Substitutions in a nanobody against a thioredoxin-like fold domain-containing protein from Ignavibacteria

Target sequence: MNIILLITNHCNACARAREQLKDIQSNNPEINADIRHINSFEDKRIFITPAWIVNGELFAYGDIDRDKLISKTKLRKNAVH

Starting nanobody, numbered sequentially along the chain: QVQLVESGGGLVQAGGSLKVSCAASGRISSSIIMAWFRQAPGKEREFVSGISWDGITVYADSVKGRFTISRDNTKNTVSLQMDSLKPEDTAVYYCAANNRPYASYDELRNADYWGQGTQVTVSS

Predicted starting complex, target first:
């Protein structure tokens, strides 16, 4: 699974999203994650931050819904092993 | 400066449709992002839909598939077509604008320009 988190500077919602990503990765260390500024992202259809790109597709804006993410991606719950 | 004026609100029965519009005037950037927010009594103002300067749209999950945002850059208007209305859609609908090609949710919630709002009431 690949997650790209798009952010802007001076963004409180982006700071929360970074913490949410850190928590997700701690429970699922196989996840590849990349945090990018939205200006560097090629798909200009995405214009709101934070934006969660999961496996190349826009999944959500704002705070991540972990139950929705798990149900759509069959992500492991609570355990690395 | 940018001035925003909403219109088209009203009373409609559940399952019905209504269109609200927002006219923008003043110094409008070609990079302007426009959005709709709504606020029901006793609740925080919530994001409904947004549209970029080149017409790319985004919707809150609660309205996706029922609401359609559009813009007419020649008239500097943004419209929100609301179909399959529910009593839970009852709120004051606000037009908001930022003169930038992108925004954080924080920036959208605290947009540079706001209209006065238009009341939408959906009866059961």
């Amino acid at each position: 699974m690949n997650i790209i988190l798009l952010i802007t500077n001076h963004c409180n919602a982006c700071a929360r999203a970074r913490e949410q990503l850190k928590d997700i990765q701690s429970n699922n260390p196989e996840i590849n994650a990349d945090i990018r500024h939205i200006n560097s992202f090629e798909d200009k259809r995405i214009f709101i931050t934070p934006a969660w790109i999961v496996n190349g597709e826009l999944f959500a804006y704002g705070d991540i819904d972990r139950d929705k993410l798990i149900s759509k991606t069959k992500l492991r719950k609570n355990a690395v092993h | 400066q940018v001035q925003l004026v909403e219109s088209g609100g009203g009373l409609v029965q559940a399952g019905g449709s209504l269109k609200v519009s927002c006219a923008a005037s003043g110094r409008i950037s070609s990079s302007i992002i426009m959005a709709w927010f709504r606020q029901a009594p006793g609740k925080e103002r919530e994001f409904v839909s947004g549209i970029s300067w080149d017409g790319i749209t985004v919707y809150a999950d609660s309205v996706k598939g029922r609401f359609t945002i559009s813009r007419d850059n020649t008239k500097n208007t943004v419209s929100l077509q609301m179909d399959s209305l529910k009593p839970e859609d009852t709120a004051v609908y606000y037009c908001a604008a930022n003169n930038r090609p992108y925004a954080s949710y924080d920036e959208l919630r605290n947009a540079d320009y706001w209209g006065q709002g238009t009341q939408v009431t959906v009866s059961s």

All structures and binding outcomes here are computed by a model, and none is measured.

1. D54Y and I56G, both in the binder's CDR2, together make a far better predicted binder and are carried forward. D54 has no stable contact, whereas Y54 rests against target K44 and R45, whose long, positively charged side chains suit an aromatic ring. I56 packs against R45, while G56 only grazes target R45 and F47. Binder D106 loses a hydrogen bond to the target's A13 backbone. Neither substitution can be credited alone.

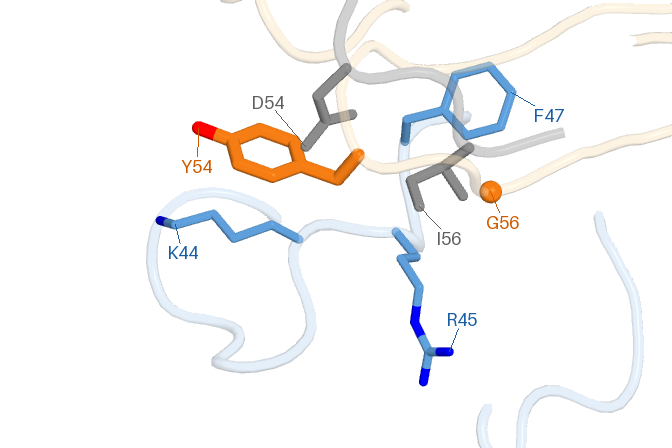
D54Y and I56G beside target K44, R45 and F47, with old side chains in gray, new ones in orange and target residues in blue. The close-ups each come from a single predicted structure, whose polar contacts are dashed; the discussion ignores those that don't recur across predictions.

2. With I33D in CDR1 and Y105F in CDR3, computed binding goes down sharply, and both are dropped. Beforehand, I33 lies against target F47, and Y105 against target I48, Y61 and G62. The new design cannot be placed reliably. A charge beside the nonpolar F47 could be costly, but the missing tyrosine hydroxyl may also matter.

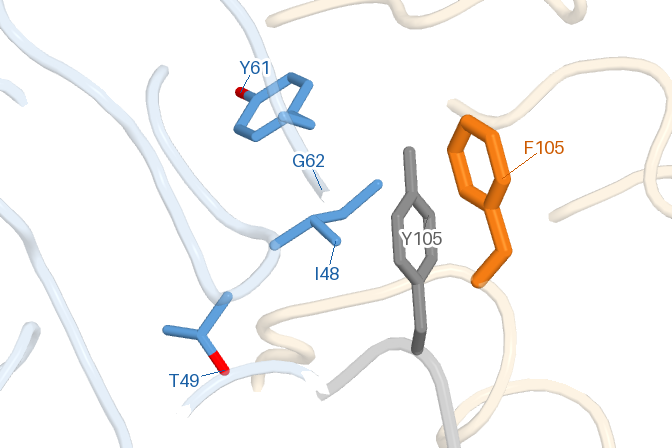
Y105F overlaid on the earlier design's pose, with target I48, T49, Y61 and G62.

3. L108D, in CDR3, comes out behind in the prediction and is not kept. Leucine makes a hydrophobic contact with target I48, while aspartate finds no lasting partner. Binder Y102 also loses its hydrogen bond to target N39, and binder S104 its contact with target C11. A new salt bridge from binder D106 to target R16 apparently fails to compensate.

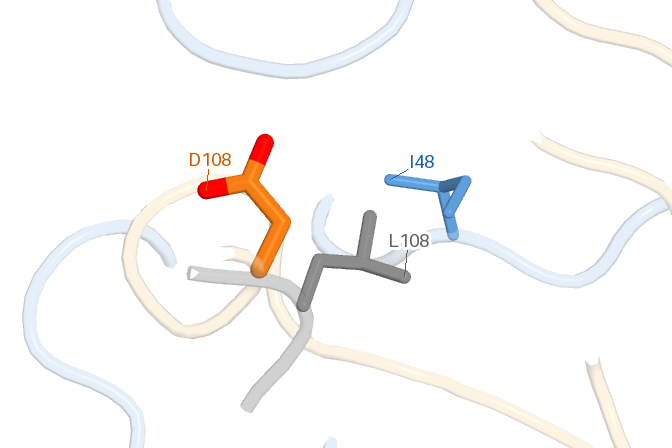
L108D next to target I48.

4. S52Y, in CDR2, is expected to be a much weaker binder than the best design so far, so serine stays. The small S52 sits against target F47, and with tyrosine there is no dependable model of the complex. There may be too little room for a ring.

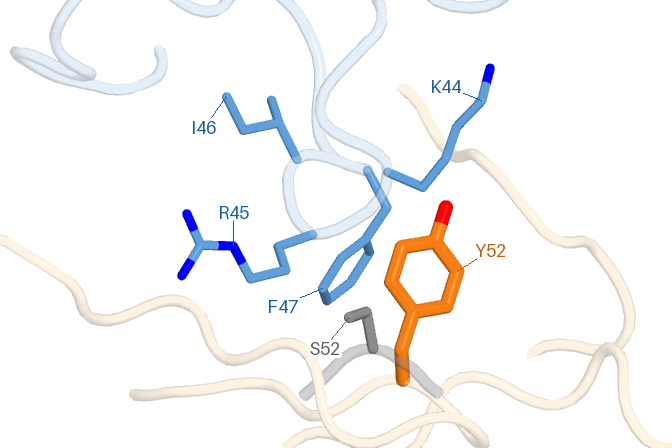
S52Y with target K44, R45, I46 and F47.

5. S52R is far inferior by the score and is also discarded. Replacing the serine beside target F47 with a long, charged side chain leaves the binding geometry uncertain. Arginine and tyrosine differ in chemistry but share bulk, which suggests a size limit here.

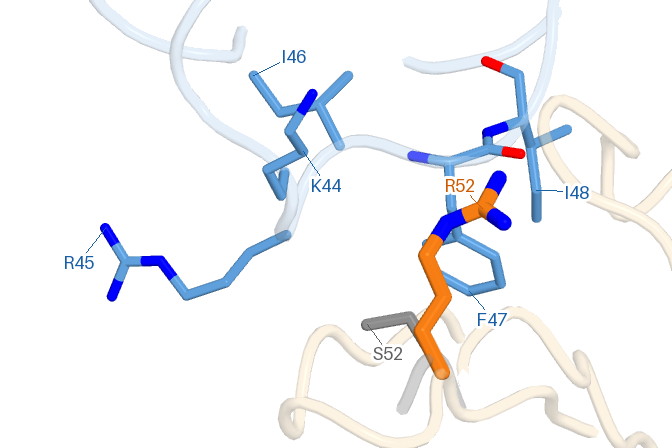
S52R superimposed on the earlier design's pose, near target K44 through I48.

6. With S104Q in CDR3, computed binding goes up, and this becomes the best design so far. Serine simply touches target C11. Glutamine preserves that contact and adds hydrogen bonds to target T8 and the backbone of N9 and H10, probably because its amide reaches polar groups that serine cannot. Binder D106 also gains a salt bridge with target R16.

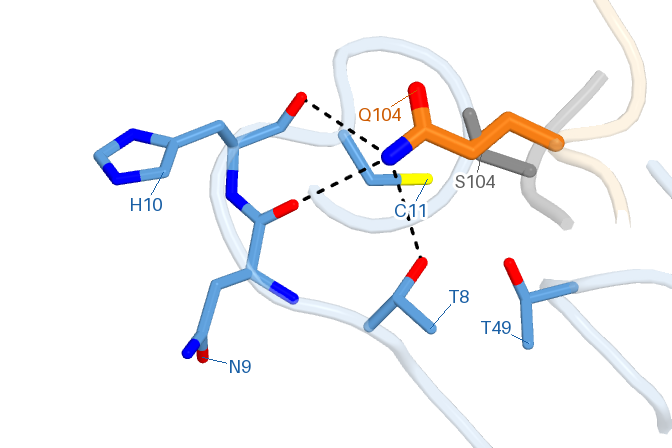
S104Q among target T8, N9, H10, C11 and T49.

7. Combining S52R with the CDR3 substitution Y102N gives a much poorer predicted binder, and neither is retained. S52 contacts target F47, while Y102 lies against target T8, I38, N39 and F47 and hydrogen-bonds to N39. The new contacts cannot be modelled with confidence. Asparagine would cover less surface, but S52R is already damaging alone, so the cost of Y102N is unknown.

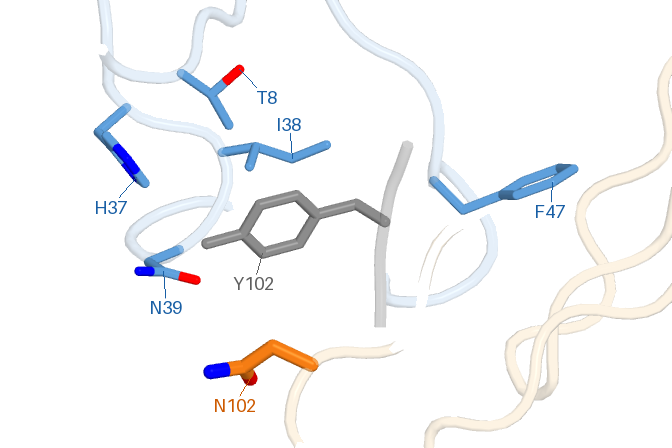
Y102N placed on the earlier design's pose, with target T8, H37, I38, N39 and F47.

8. Y105F and D106E together fall far behind in the prediction and are set aside. F105 preserves tyrosine's contacts with target I48, Y61 and G62 and its backbone hydrogen bond with T49. E106, like aspartate, touches target A13 and pairs with R16. Binder Y102 loses its hydrogen bond to target N39, but the contacts otherwise do little to explain so large a drop.

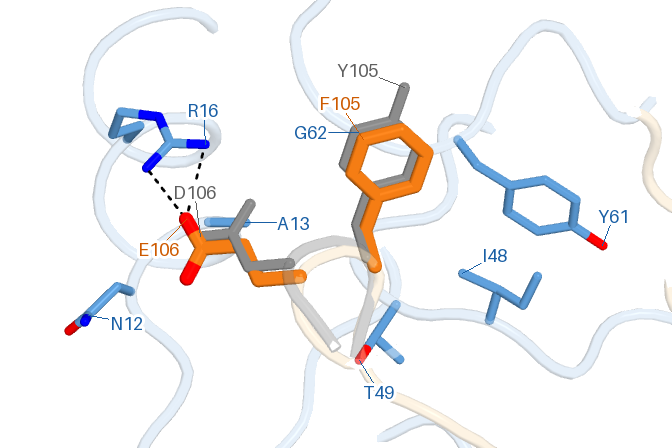
Y105F and D106E with target A13, R16, I48, T49, Y61 and G62.

9. The design carrying G56I and Q104R is expected to be a far weaker binder and is not taken further. It has no trustworthy placement on the target. Arginine may be unable to reproduce glutamine's hydrogen bonds to target T8, N9 and H10, or isoleucine may crowd the spot where glycine skims target R45 and F47. The two effects cannot be separated.

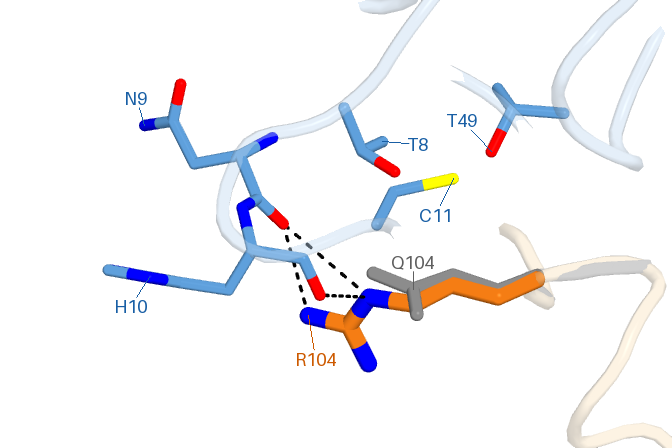
Q104R beside target T8, N9, H10, C11 and T49.

10. G56N alone sends computed binding down steeply, so glycine remains. G56 only brushes target R45 and F47, and the asparagine design yields no reliable structure to compare. Glycine may allow a loop shape or close approach that suits binder Y54. The starting design does accommodate isoleucine here, so any such preference probably depends on its neighbours.

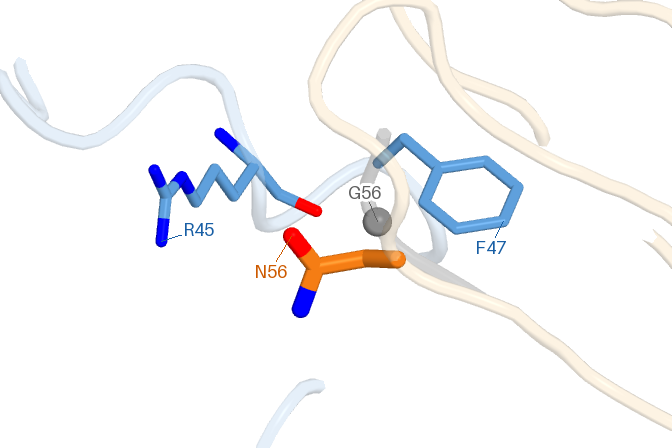
G56N near target R45 and F47.

11. Q104S with Y105E comes out about level in the prediction, leaving the best design so far unchanged. Serine still touches target C11 but gives up glutamine's hydrogen bonds. E105 keeps the backbone bond with target T49 and lies against A13 and P50 instead of I48, Y61 and G62. Binder Y102 gains contact with target H37 but loses its hydrogen bond to N39, and binder D106 loses its salt bridge. The new contacts may offset these losses.

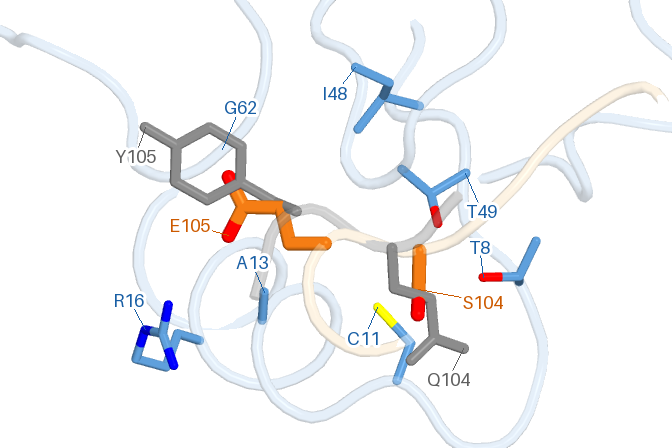
Q104S and Y105E with target T8, C11, A13, R16, I48, T49 and G62.

12. Y105E on its own is a far poorer predicted binder and is rejected. Glutamate retains the contacts with target I48 and G62 and the backbone bond with T49, but loses Y61. The salt bridge between binder D106 and target R16 also breaks. This design differs from the previous one only at binder position 104, so perhaps serine there lets glutamate settle in a way glutamine does not.

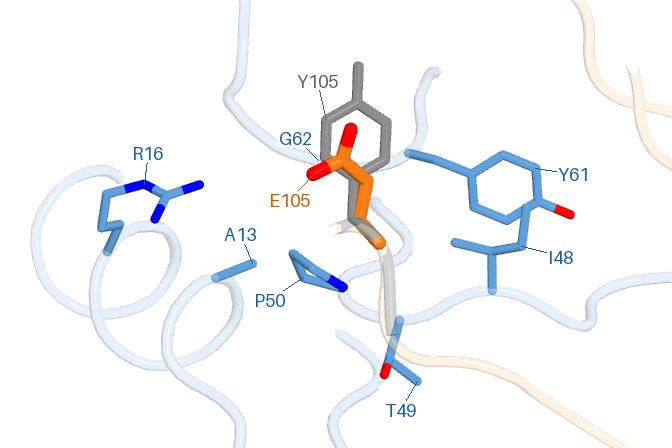
Y105E with target A13, R16, I48, T49, P50, Y61 and G62.

13. D106Y is greatly inferior by the score, and aspartate is kept. D106 touches target A13 and forms the salt bridge with R16, whereas the tyrosine design cannot be positioned with any certainty. Both the loss of charge and the added bulk are plausible causes.

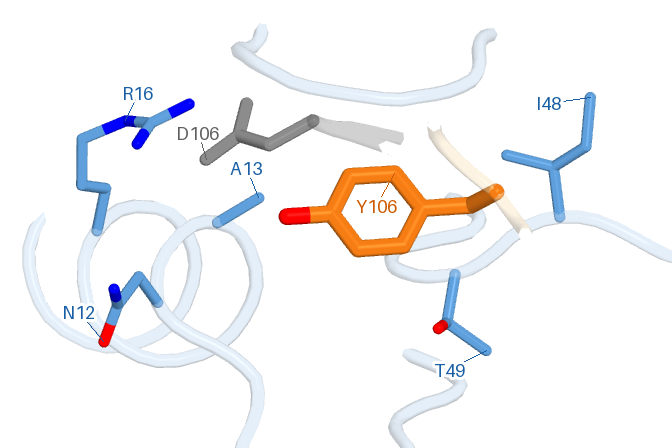
D106Y overlaid on the earlier design's pose, near target N12, A13 and R16.

14. A103L, in CDR3, comes out ahead in the prediction and joins the best design so far. Alanine and leucine both make backbone-to-backbone hydrogen bonds with target F47 and T49, so the contacts do not explain the gain. Leucine might favor an extended loop conformation suited to that pairing.

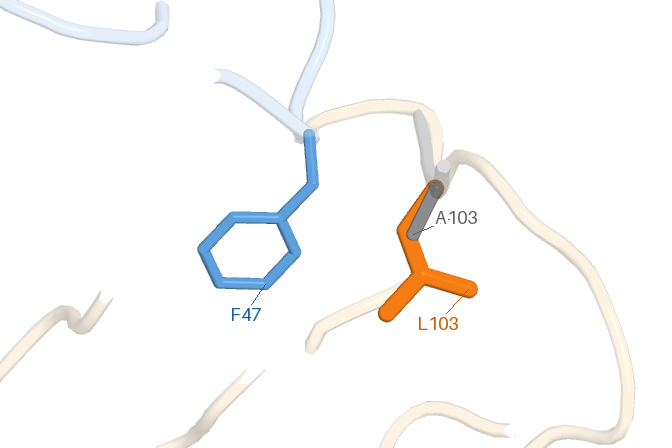
A103L beside target F47.

15. With D106G, computed binding goes down by a wide margin, and the substitution is dropped. Aspartate's salt bridge with target R16 disappears, and glycine makes no persistent contact in its place. Removing the side chain may also loosen CDR3.

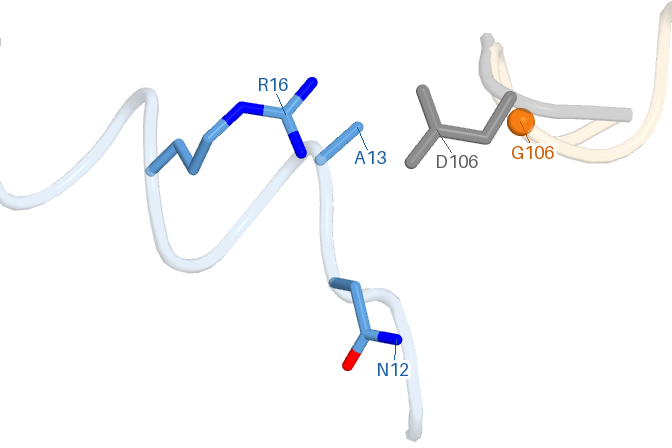
D106G with target N12, A13 and R16.

16. D106N is expected to be a weaker binder and is not adopted. Asparagine is about the size of aspartate but neutral, and it gives up the salt bridge with target R16 without finding another steady partner. This suggests that charge matters here, while the milder loss than with glycine hints that shape does too.

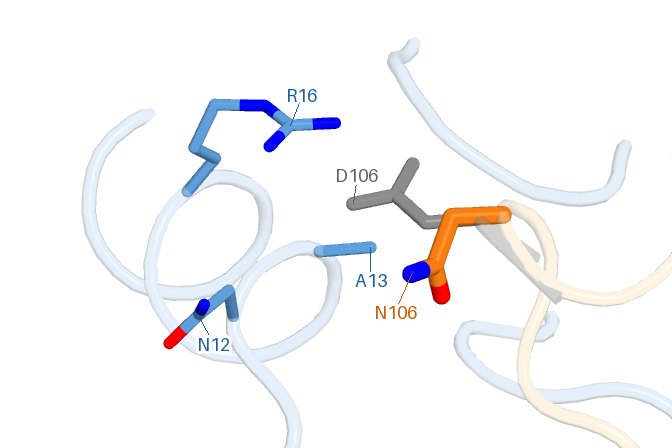
D106N near target N12, A13 and R16.

The best design overall is design 14, which carries D54Y, I56G, A103L and S104Q. It is a far better predicted binder than the starting nanobody, and its interface is modelled with confidence.

Its sequence: QVQLVESGGGLVQAGGSLKVSCAASGRISSSIIMAWFRQAPGKEREFVSGISWYGGTVYADSVKGRFTISRDNTKNTVSLQMDSLKPEDTAVYYCAANNRPYLQYDELRNADYWGQGTQVTVSS

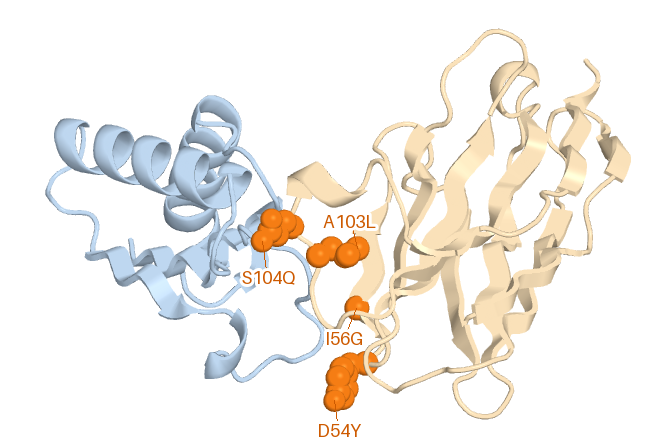
The whole final complex, with the target in pale blue, the binder in pale orange and side chains that differ from the start as orange spheres.

The predictions favor a binder whose CDR3 pairs with the target's backbone, through position 103 to target F47 and T49 and through position 105 to T49. Leucine is preferred to alanine at 103, and glutamine at 104 supplies hydrogen bonds to target T8, N9 and H10. Around this core, aromatic and aliphatic side chains cover a largely nonpolar surface: binder I33, V58 and Y102 meet target F47, while binder V58, Y105 and L108 meet target I48. Aspartate is favored at binder position 106, opposite target R16. In CDR2, the preferred combination is a small serine at 52, glycine at 56 and tyrosine at 54, the last lying against target K44 and R45.

The predictions argue against bulk at binder position 52, asparagine at 56, aspartate at 108 and neutral replacements at 106. Glutamate at 105 is tolerated alongside serine at 104 but not alongside glutamine, so these neighbouring positions are best judged together.